The starting design was a 70-residue helical minibinder, modelled against a DUF1801 domain-containing protein from a Chloroflexota bacterium.

Target sequence: MADFAAVHERLRAILVPYFGSLSVTKDGPNGVAVEYPGLEGKPWGFVAATRLGKSYVSYYLMSVYAMPDLLDSISPELRRRMQGKSCFNFTKVDESLMAELEALTAAGMARRDEMLALARAAEARRR

Starting binder: SETEEEKKEVLNDIKLLRESVDISIAYKILDEAEKIAKKSKDSKILKKIKKILLDIYMIGFKIQYKIIKQ

This is the structural model for those sequences.
């Protein structure tokens, strides 16, 4: 049986450096979630998550949905791990892919102002 | 001009949405919005298109969030 707990812990480690600047809305053995402070619970406030599943372990990164040009620089191998527009699935720890995922995550975090501008527009329109 | 900047912004938003949204009906809306935006000299029309694009973005955010929160 694959060691999904180890895969999950490796993916969680990608997010730990951001725990001081984001709201950690879930942190357990089956998943971690981080959201923008002040926007917790709102779709446009969601940043990233992990999920320990039955068939694979998932890493969700909302940045790649909102700003898909971030995907222009990832390898075909990392791209093949994608499911949908914001999720990457893994069954093992591949450190080359984990390093790419770390860099992708950092690139998305560096564009926080673009993400927050979208969130502000969404909040204004809901009124 | 302001209208030409608004047009560039709308066309860029459409380009980004084509890459981010995984909703088949949205692609037809984006095709029509692009045609209208390219020909338009009317700021009111461009502003309406931008509001529609924001709605598509928000629907996509809600879909991604629902998948994650299952």
């Amino acid at each position: 049986m694959a060691d999904f707990a180890a895969v999950h812990e490796r993916l969680r480690a990608i997010l730990v450096p951001y725990f001081g600047s984001l709201s950690v809305t879930k942190d357990g053995p089956n998943g971690v979630a981080v959201e923008y402070p002040g926007l917790e619970g709102k779709p446009w406030g969601f940043v990233a998550a992990t999920r320990l599943g039955k068939s694979y372990v998932s890493y969700y990164l909302m940045s790649v949905y909102a700003m898909p040009d971030l995907l222009d620089s990832i390898s075909p191998e990392l791209r093949r791990r994608m499911q949908g527009k914001s999720c990457f699935n893994f069954t093992k720890v591949d450190e080359s892919l984990m390093a790419e995922l770390e860099a992708l995550t950092a690139a998305g975090m560096a564009r926080r102002d673009e993400m927050l501008a979208l969130a502000r527009a969404a909040e204004a329109r809901r009124r | 001009s302001e209208t030409e900047e608004e047009k560039k912004e709308v066309l860029n938003d459409i380009k980004l949405l084509r890459e981010s949204v995984d909703i088949s009906i949205a692609y037809k809306i984006l095709d029509e919005a692009e045609k209208i935006a390219k020909k338009s000299k009317d700021s009111k029309i461009l502003k309406k298109i931008k509001k529609i694009l924001l709605d598509i973005y928000m629907i996509g955010f809600k879909i991604q969030y629902k998948i994650i929160k299952q």

The binder's third helix made most of the contacts, running from the target's Ala121 and Arg125, past its Pro43, Trp44, Met62 and Tyr65, to its Arg51 and Tyr60. The end of the binder's first helix and the following loop reached the target's Pro68 and Lys85. Every structure and outcome here came from computation, with each effect judged by comparing predictions and nothing measured. Each step mutated the parent sequence, the best design up to that point.

## Step 1: Met58Glu

The binder's Met58, in the third helix, lay against the target's Ala122 and Arg126. With Met58Glu, computed binding went down sharply, and the parent sequence stayed. No reliable pose emerged, so the new contacts were unknown. Despite the nearby arginines, this partly buried site probably suited a nonpolar chain better than a charge.

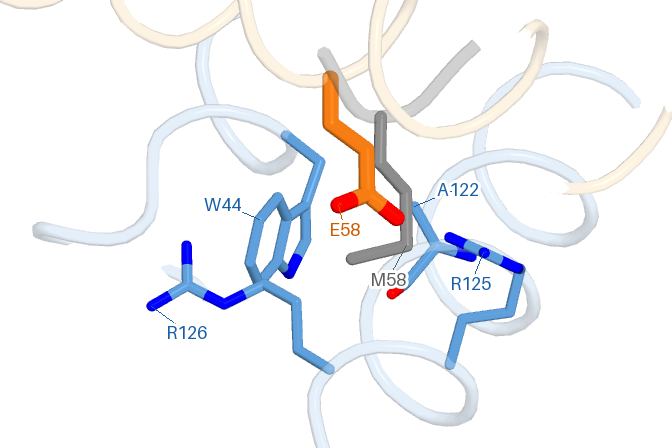
Met58Glu with the target's Trp44, Ala122, Arg125 and Arg126, showing the old side chain in gray, the new one in orange and target residues in blue. These views use one predicted model apiece and draw its polar contacts as dashes; a bond that most other predictions lack is treated as absent in the text.

## Step 2: Glu19Lys/Met58Glu

Glu19Lys/Met58Glu paired the same mutation with a charge reversal in the first helix, where the binder's Glu19 touched the target's Pro68 and made a backbone hydrogen bond to Lys85. The result was a poorer predicted binder than the parent sequence and was dropped. Again the pose was uncertain. Glu58 may have been enough to explain the loss, so little could be learned about the lysine.

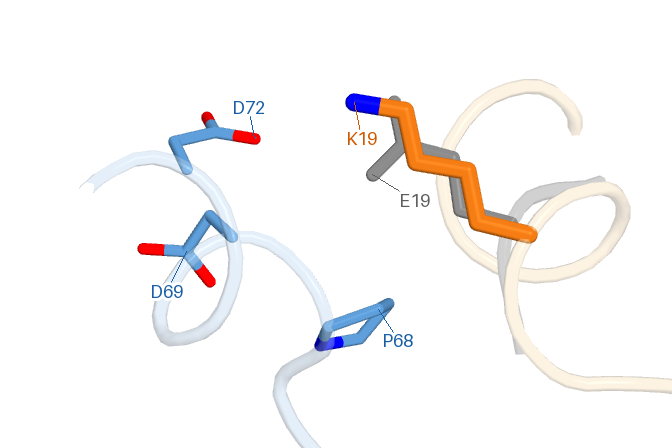
Glu19Lys with the target's Pro68, Asp69 and Asp72.

## Step 3: Tyr57Leu

In the third helix, the binder's Tyr57 packed against the target's Tyr65 and Ala66, with hydrogen bonds to both. Tyr57Leu was predicted to bind more tightly and became the parent sequence. Leucine gave up Ala66, kept the packing and backbone hydrogen bond with Tyr65, and reached the target's Leu118. A compact hydrophobic side chain apparently fitted between those two residues better than a ring did.

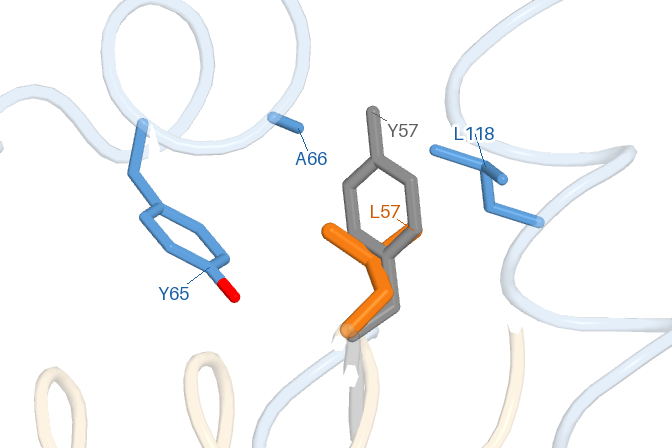
Tyr57Leu with the target's Tyr65, Ala66 and Leu118.

## Step 4: Asp22Glu

Asp22Glu lengthened an acidic residue in the binder's loop that rested on the target's Lys85. Computed binding went up, and the mutation was carried forward. Glu22 touched both Gly84 and Lys85 and hydrogen-bonded to the Lys85 backbone. Since the charge was unchanged, the extra reach was the likely benefit.

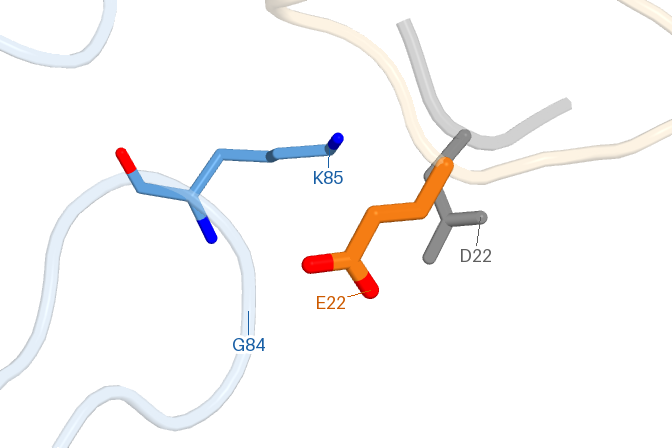
Asp22Glu with the target's Gly84 and Lys85.

## Step 5: Ser20Ala

The binder's Ser20, in the first helix, packed on the target's Tyr65 and hydrogen-bonded to its backbone. Ser20Ala gave a poorer predicted binder and was set aside. Alanine made no lasting contact, and the neighbouring Glu19 lost the target's Pro68, although the binder's Gln64 gained a hydrogen bond to Ser86. The serine hydroxyl had probably helped pin this helix to the target.

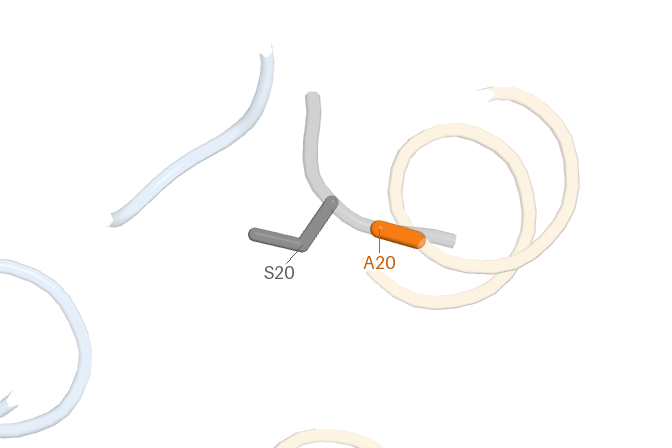
Ser20Ala, with the old binder overlaid on the new pose and no target residue near enough to draw.

## Step 6: Glu19His/Leu57Thr

Glu19His/Leu57Thr changed the binder's contact with the target's Pro68 and Lys85, along with the leucine between its Tyr65 and Leu118. The pair was predicted to bind more weakly, leaving the parent sequence in place. His19 had no stable partner, and the binder's Ser20 came away from Tyr65. Thr57 held Tyr65 but fell short of Leu118, which the binder's Met58 and Phe61 touched instead. Either mutation could have been responsible.

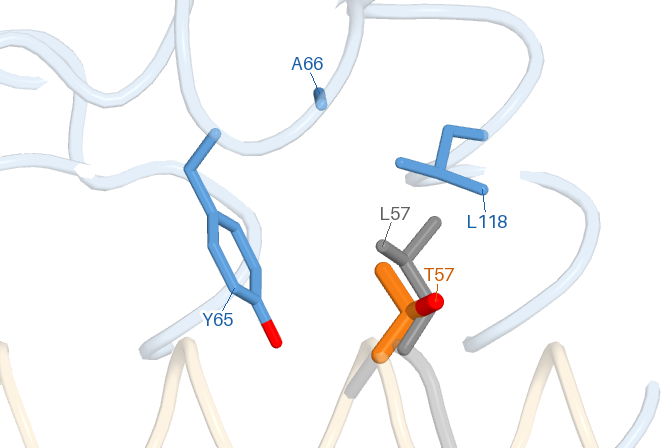
Leu57Thr with the target's Tyr65, Ala66 and Leu118.

## Step 7: Ile67Leu

Near the end of the third helix, the binder's Ile67 leaned on the target's Arg51. Computed binding fell with Ile67Leu, which was not kept. Leucine made a backbone hydrogen bond to Arg51 in place of that packing. Contacts along the helix were also traded: the binder's Phe61 lost the target's Met115, while its Lys62 gained Trp44. The altered branching may have shifted the helix, but the contacts gave no clear explanation.

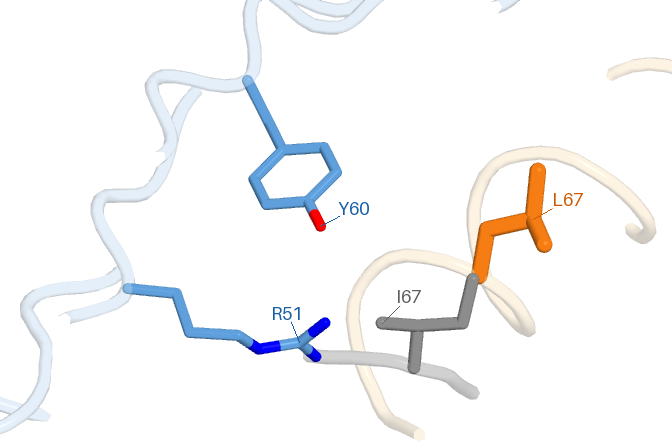
Ile67Leu with the target's Arg51 and Tyr60.

## Step 8: Leu54Ile

Leu54Ile made the reverse swap earlier in that helix, where the binder's Leu54 met the target's Ala121 and Arg125. Computed binding was essentially unchanged, so the parent sequence kept leucine. Isoleucine retained both contacts and added Ala122, suggesting that this spot accepted either hydrophobic shape.

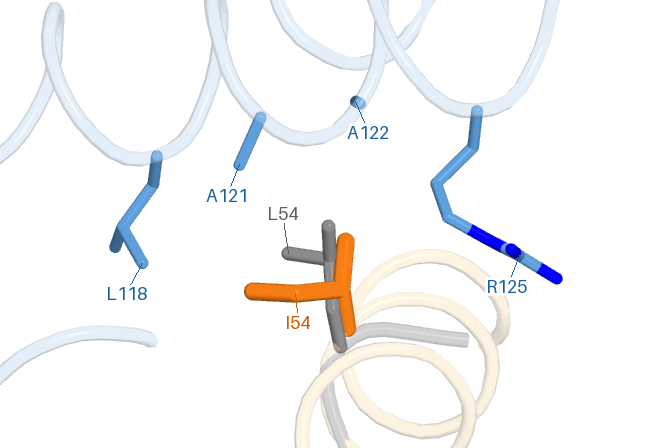
Leu54Ile with the target's Leu118, Ala121, Ala122 and Arg125.

## Step 9: Lys69Glu

At the tip of the third helix, the binder's Lys69 formed a salt bridge with the target's Glu35 and a hydrogen bond with Thr25. Lys69Glu was a poorer predicted binder and went no further. Glutamate found no steady partner, and the binder's Ile68 lost its packing on the target's Arg51. Replacing an attraction to Glu35 with a like charge plausibly loosened this end.

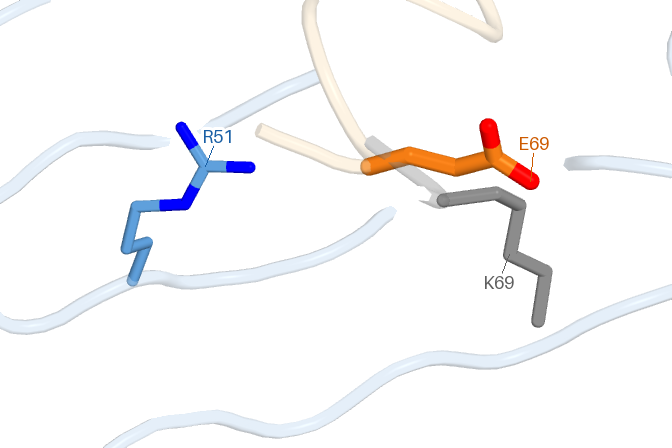
Lys69Glu with the target's Arg51, the old binder overlaid on the new pose.

## Step 10: Glu19Arg

Glu19Arg returned to the binder residue that touched the target's Pro68 and made a backbone hydrogen bond to Lys85. This design was a better predicted binder and took over as the parent sequence. Arginine kept both contacts, added a salt bridge to the target's Asp72 and hydrogen-bonded to the Pro68 backbone. Its long chain and branched, charged tip seemed able to serve both partners at once.

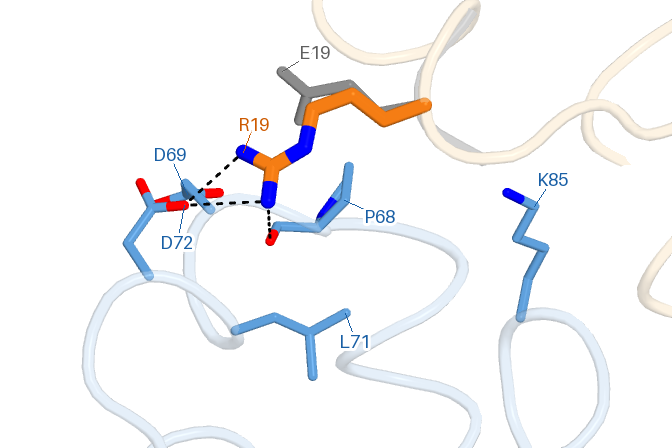
Glu19Arg with the target's Pro68, Asp69, Leu71, Asp72 and Lys85.

## Step 11: Met58Tyr/Gln64Ser

Met58Tyr/Gln64Ser altered two third-helix residues. The binder's Met58 now lay on the target's Trp44 and Ala122, and its Gln64 on Phe46, Tyr60 and Met62. The design was predicted to bind far more weakly and was discarded. Ser64 kept the same neighbours, while Tyr58 left Ala122 to lie on Pro43 and Trp44. The binder's first helix also shifted, with Arg19 losing its bond to Lys85. The rigid ring may have displaced the binder, though the two mutations were not separated.

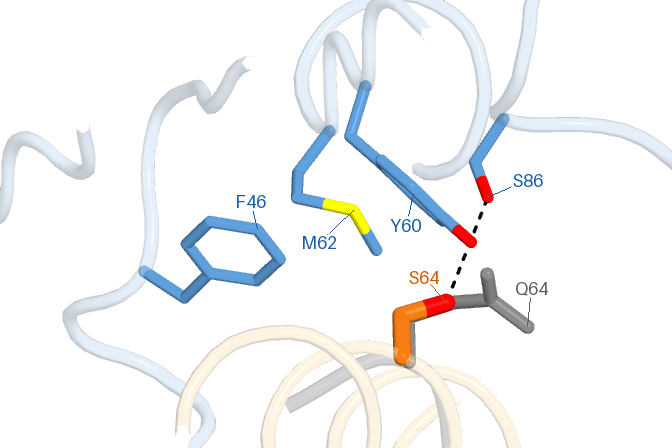
Gln64Ser with the target's Phe46, Tyr60, Met62 and Ser86.

## Step 12: Asp55Phe/Tyr65Leu

The binder's Asp55 formed a salt bridge with the target's Arg125. Its own Tyr65 spread over the target's Glu35, Gly41, Lys42, Pro43 and Phe46, hydrogen-bonding to the first two. With Asp55Phe/Tyr65Leu, computed binding rose, and both mutations entered the parent sequence.

Phe55 made no persistent contact, and Leu65 kept only Pro43 and Phe46. Elsewhere, the binder's Leu16, Lys62 and Gln64 gained packing on the target's Asp69, Trp44 and Tyr65, respectively, while Glu22 lost its hydrogen bond to Lys85. The binder may have settled into a better fit, but the local contacts did not explain the gain, and neither mutation could be credited alone.

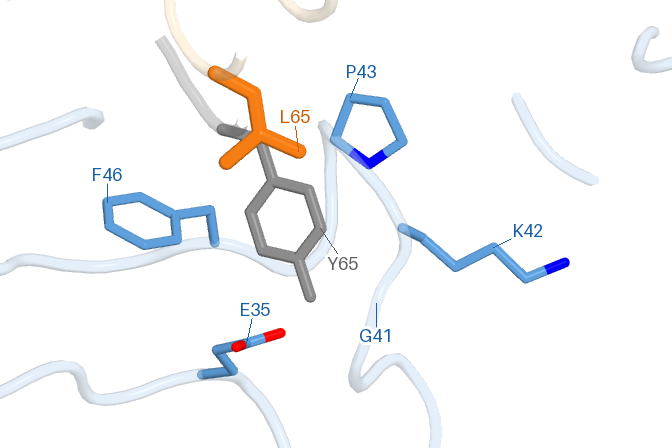
Tyr65Leu with the target's Glu35, Gly41, Lys42, Pro43 and Phe46.

## Step 13: Glu22Asp/Gln64Met

Glu22Asp/Gln64Met shortened the binder's loop residue beside the target's Lys85 and replaced a glutamine that packed on Met62 and Tyr65 and hydrogen-bonded to Ser86. It was a much poorer predicted binder, so the parent sequence stood. Asp22 still touched Lys85, but Met64 retained only Met62. Losing the amide's bond to Ser86 was a plausible cost, although step 4 suggested that the shorter acid could also have contributed.

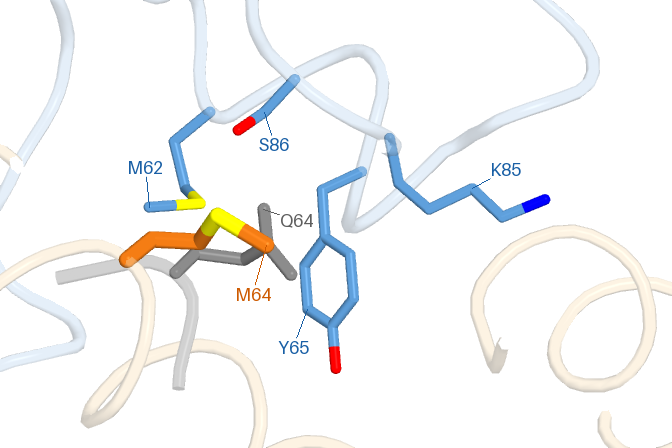
Gln64Met with the target's Met62, Tyr65, Lys85 and Ser86.

## Step 14: Ile68Gln/Lys69Tyr

The binder's Ile68 packed on the target's Phe46 and Tyr60 and made a backbone hydrogen bond to Arg51, which Lys69 by now only grazed. Ile68Gln/Lys69Tyr lowered computed binding and was not adopted. Gln68 contacted only Tyr60, while Tyr69 moved onto Phe46, Ala49 and Tyr60. The backbone bonds from the binder's positions 67 and 68 to Arg51 both disappeared. The helix end seemed to have traded its anchoring for a less favorable arrangement, with the share of each mutation unresolved.

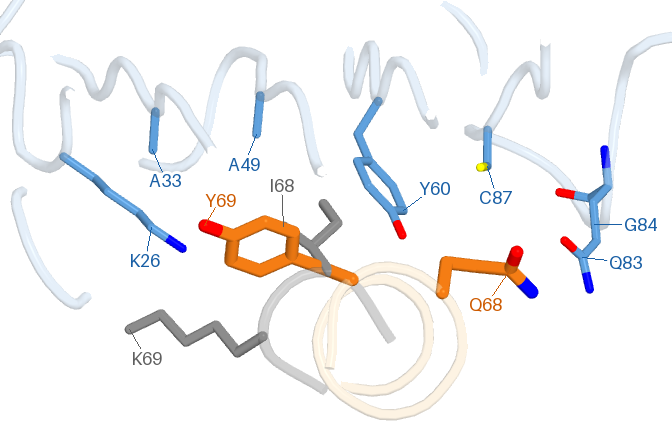
Ile68Gln/Lys69Tyr with the target's Lys26, Ala33, Ala49, Tyr60, Gln83, Gly84 and Cys87, the old binder overlaid on the new pose.

## Step 15: Leu16Glu/Lys69Gly

Leu16Glu/Lys69Gly changed a first-helix leucine resting on the target's Pro68 and Asp69, together with the binder's lysine at the fringe of Arg51. Computed binding dropped steeply, and the parent sequence was retained. Glu16 lost the packing and placed a negative charge near Asp69. Gly69 had no regular contact, and the binder's Ile67 lost its bond to Arg51. Charge repulsion and a helix end frayed by glycine were both possible causes.

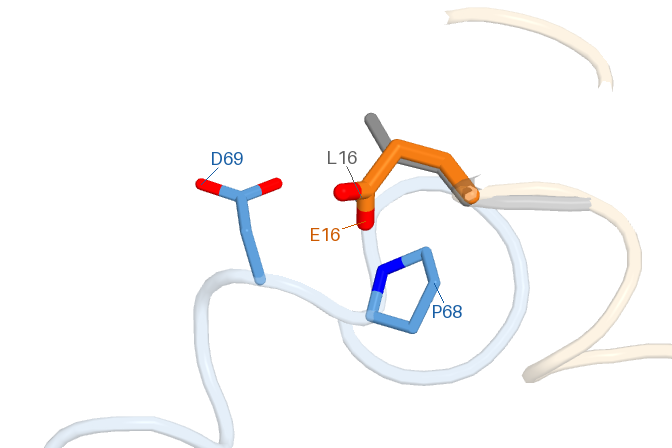
Leu16Glu with the target's Pro68 and Asp69.

## Step 16: Arg19Lys

Arg19Lys preserved the charge of the binder residue that engaged the target's Pro68, Asp72 and Lys85. The variant was predicted to bind much more weakly and was rejected. Lysine kept the Asp72 salt bridge, the Pro68 packing and the backbone bond to Lys85, but lost the hydrogen bond to the Pro68 backbone. The binder's Lys62 also left the target's Trp44. Positive charge alone was evidently insufficient, and arginine's capacity for several hydrogen bonds probably mattered.

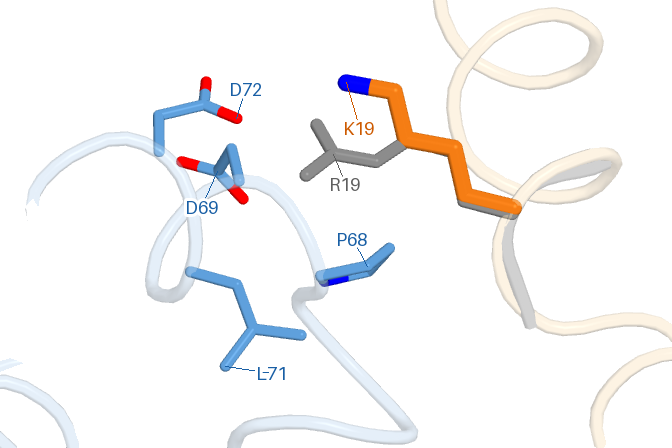
Arg19Lys with the target's Pro68, Asp69, Leu71 and Asp72.

## The design and its target

The best design overall came from step 12 and carried Glu19Arg/Asp22Glu/Asp55Phe/Tyr57Leu/Tyr65Leu. It was a far better predicted binder than the start, with a confidently modelled interface.

Final binder: SETEEEKKEVLNDIKLLRRSVEISIAYKILDEAEKIAKKSKDSKILKKIKKILLFILMIGFKIQLKIIKQ

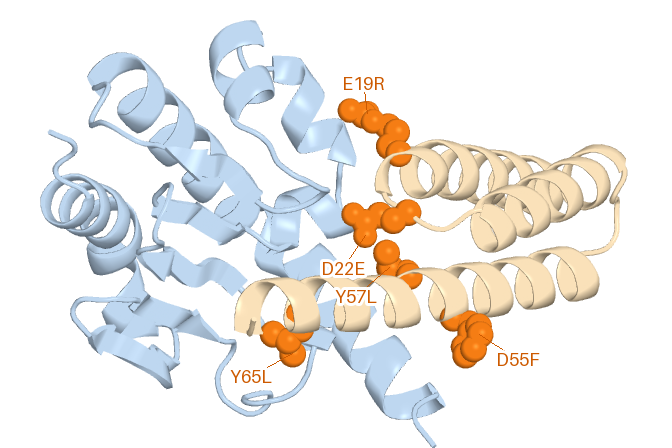
The whole final complex, with the target in pale blue, the binder in pale orange and side chains that differ from the start as orange spheres.

The predictions favored a largely hydrophobic face on the binder's third helix. It had leucine or isoleucine at 54, leucine at 57 between the target's Tyr65 and Leu118, and flexible methionine at 58 against Trp44 and Ala122. The binder's Phe61, never varied, covered the centre, while its Leu65 and Ile68 lay on the target's Phe46 and Ile67 held Arg51 through a backbone bond. Phe55 and Leu65 were supported only as a pair.

Around this face, the predictions favored precise polar contacts: arginine at 19 for the target's Asp72 and Pro68 backbone, serine at 20 for its Tyr65 backbone, and glutamate at 22 reaching Lys85. Leucine at 16 beside Pro68 and glutamine at 64 beside Ser86 also looked worth keeping, though they were changed only in pairs.

The predictions argued against acids at binder positions 58 and 69, and probably at 16. They also disfavored lysine for Arg19, alanine for Ser20 and leucine for Ile67, swaps that looked mild but each lowered computed binding.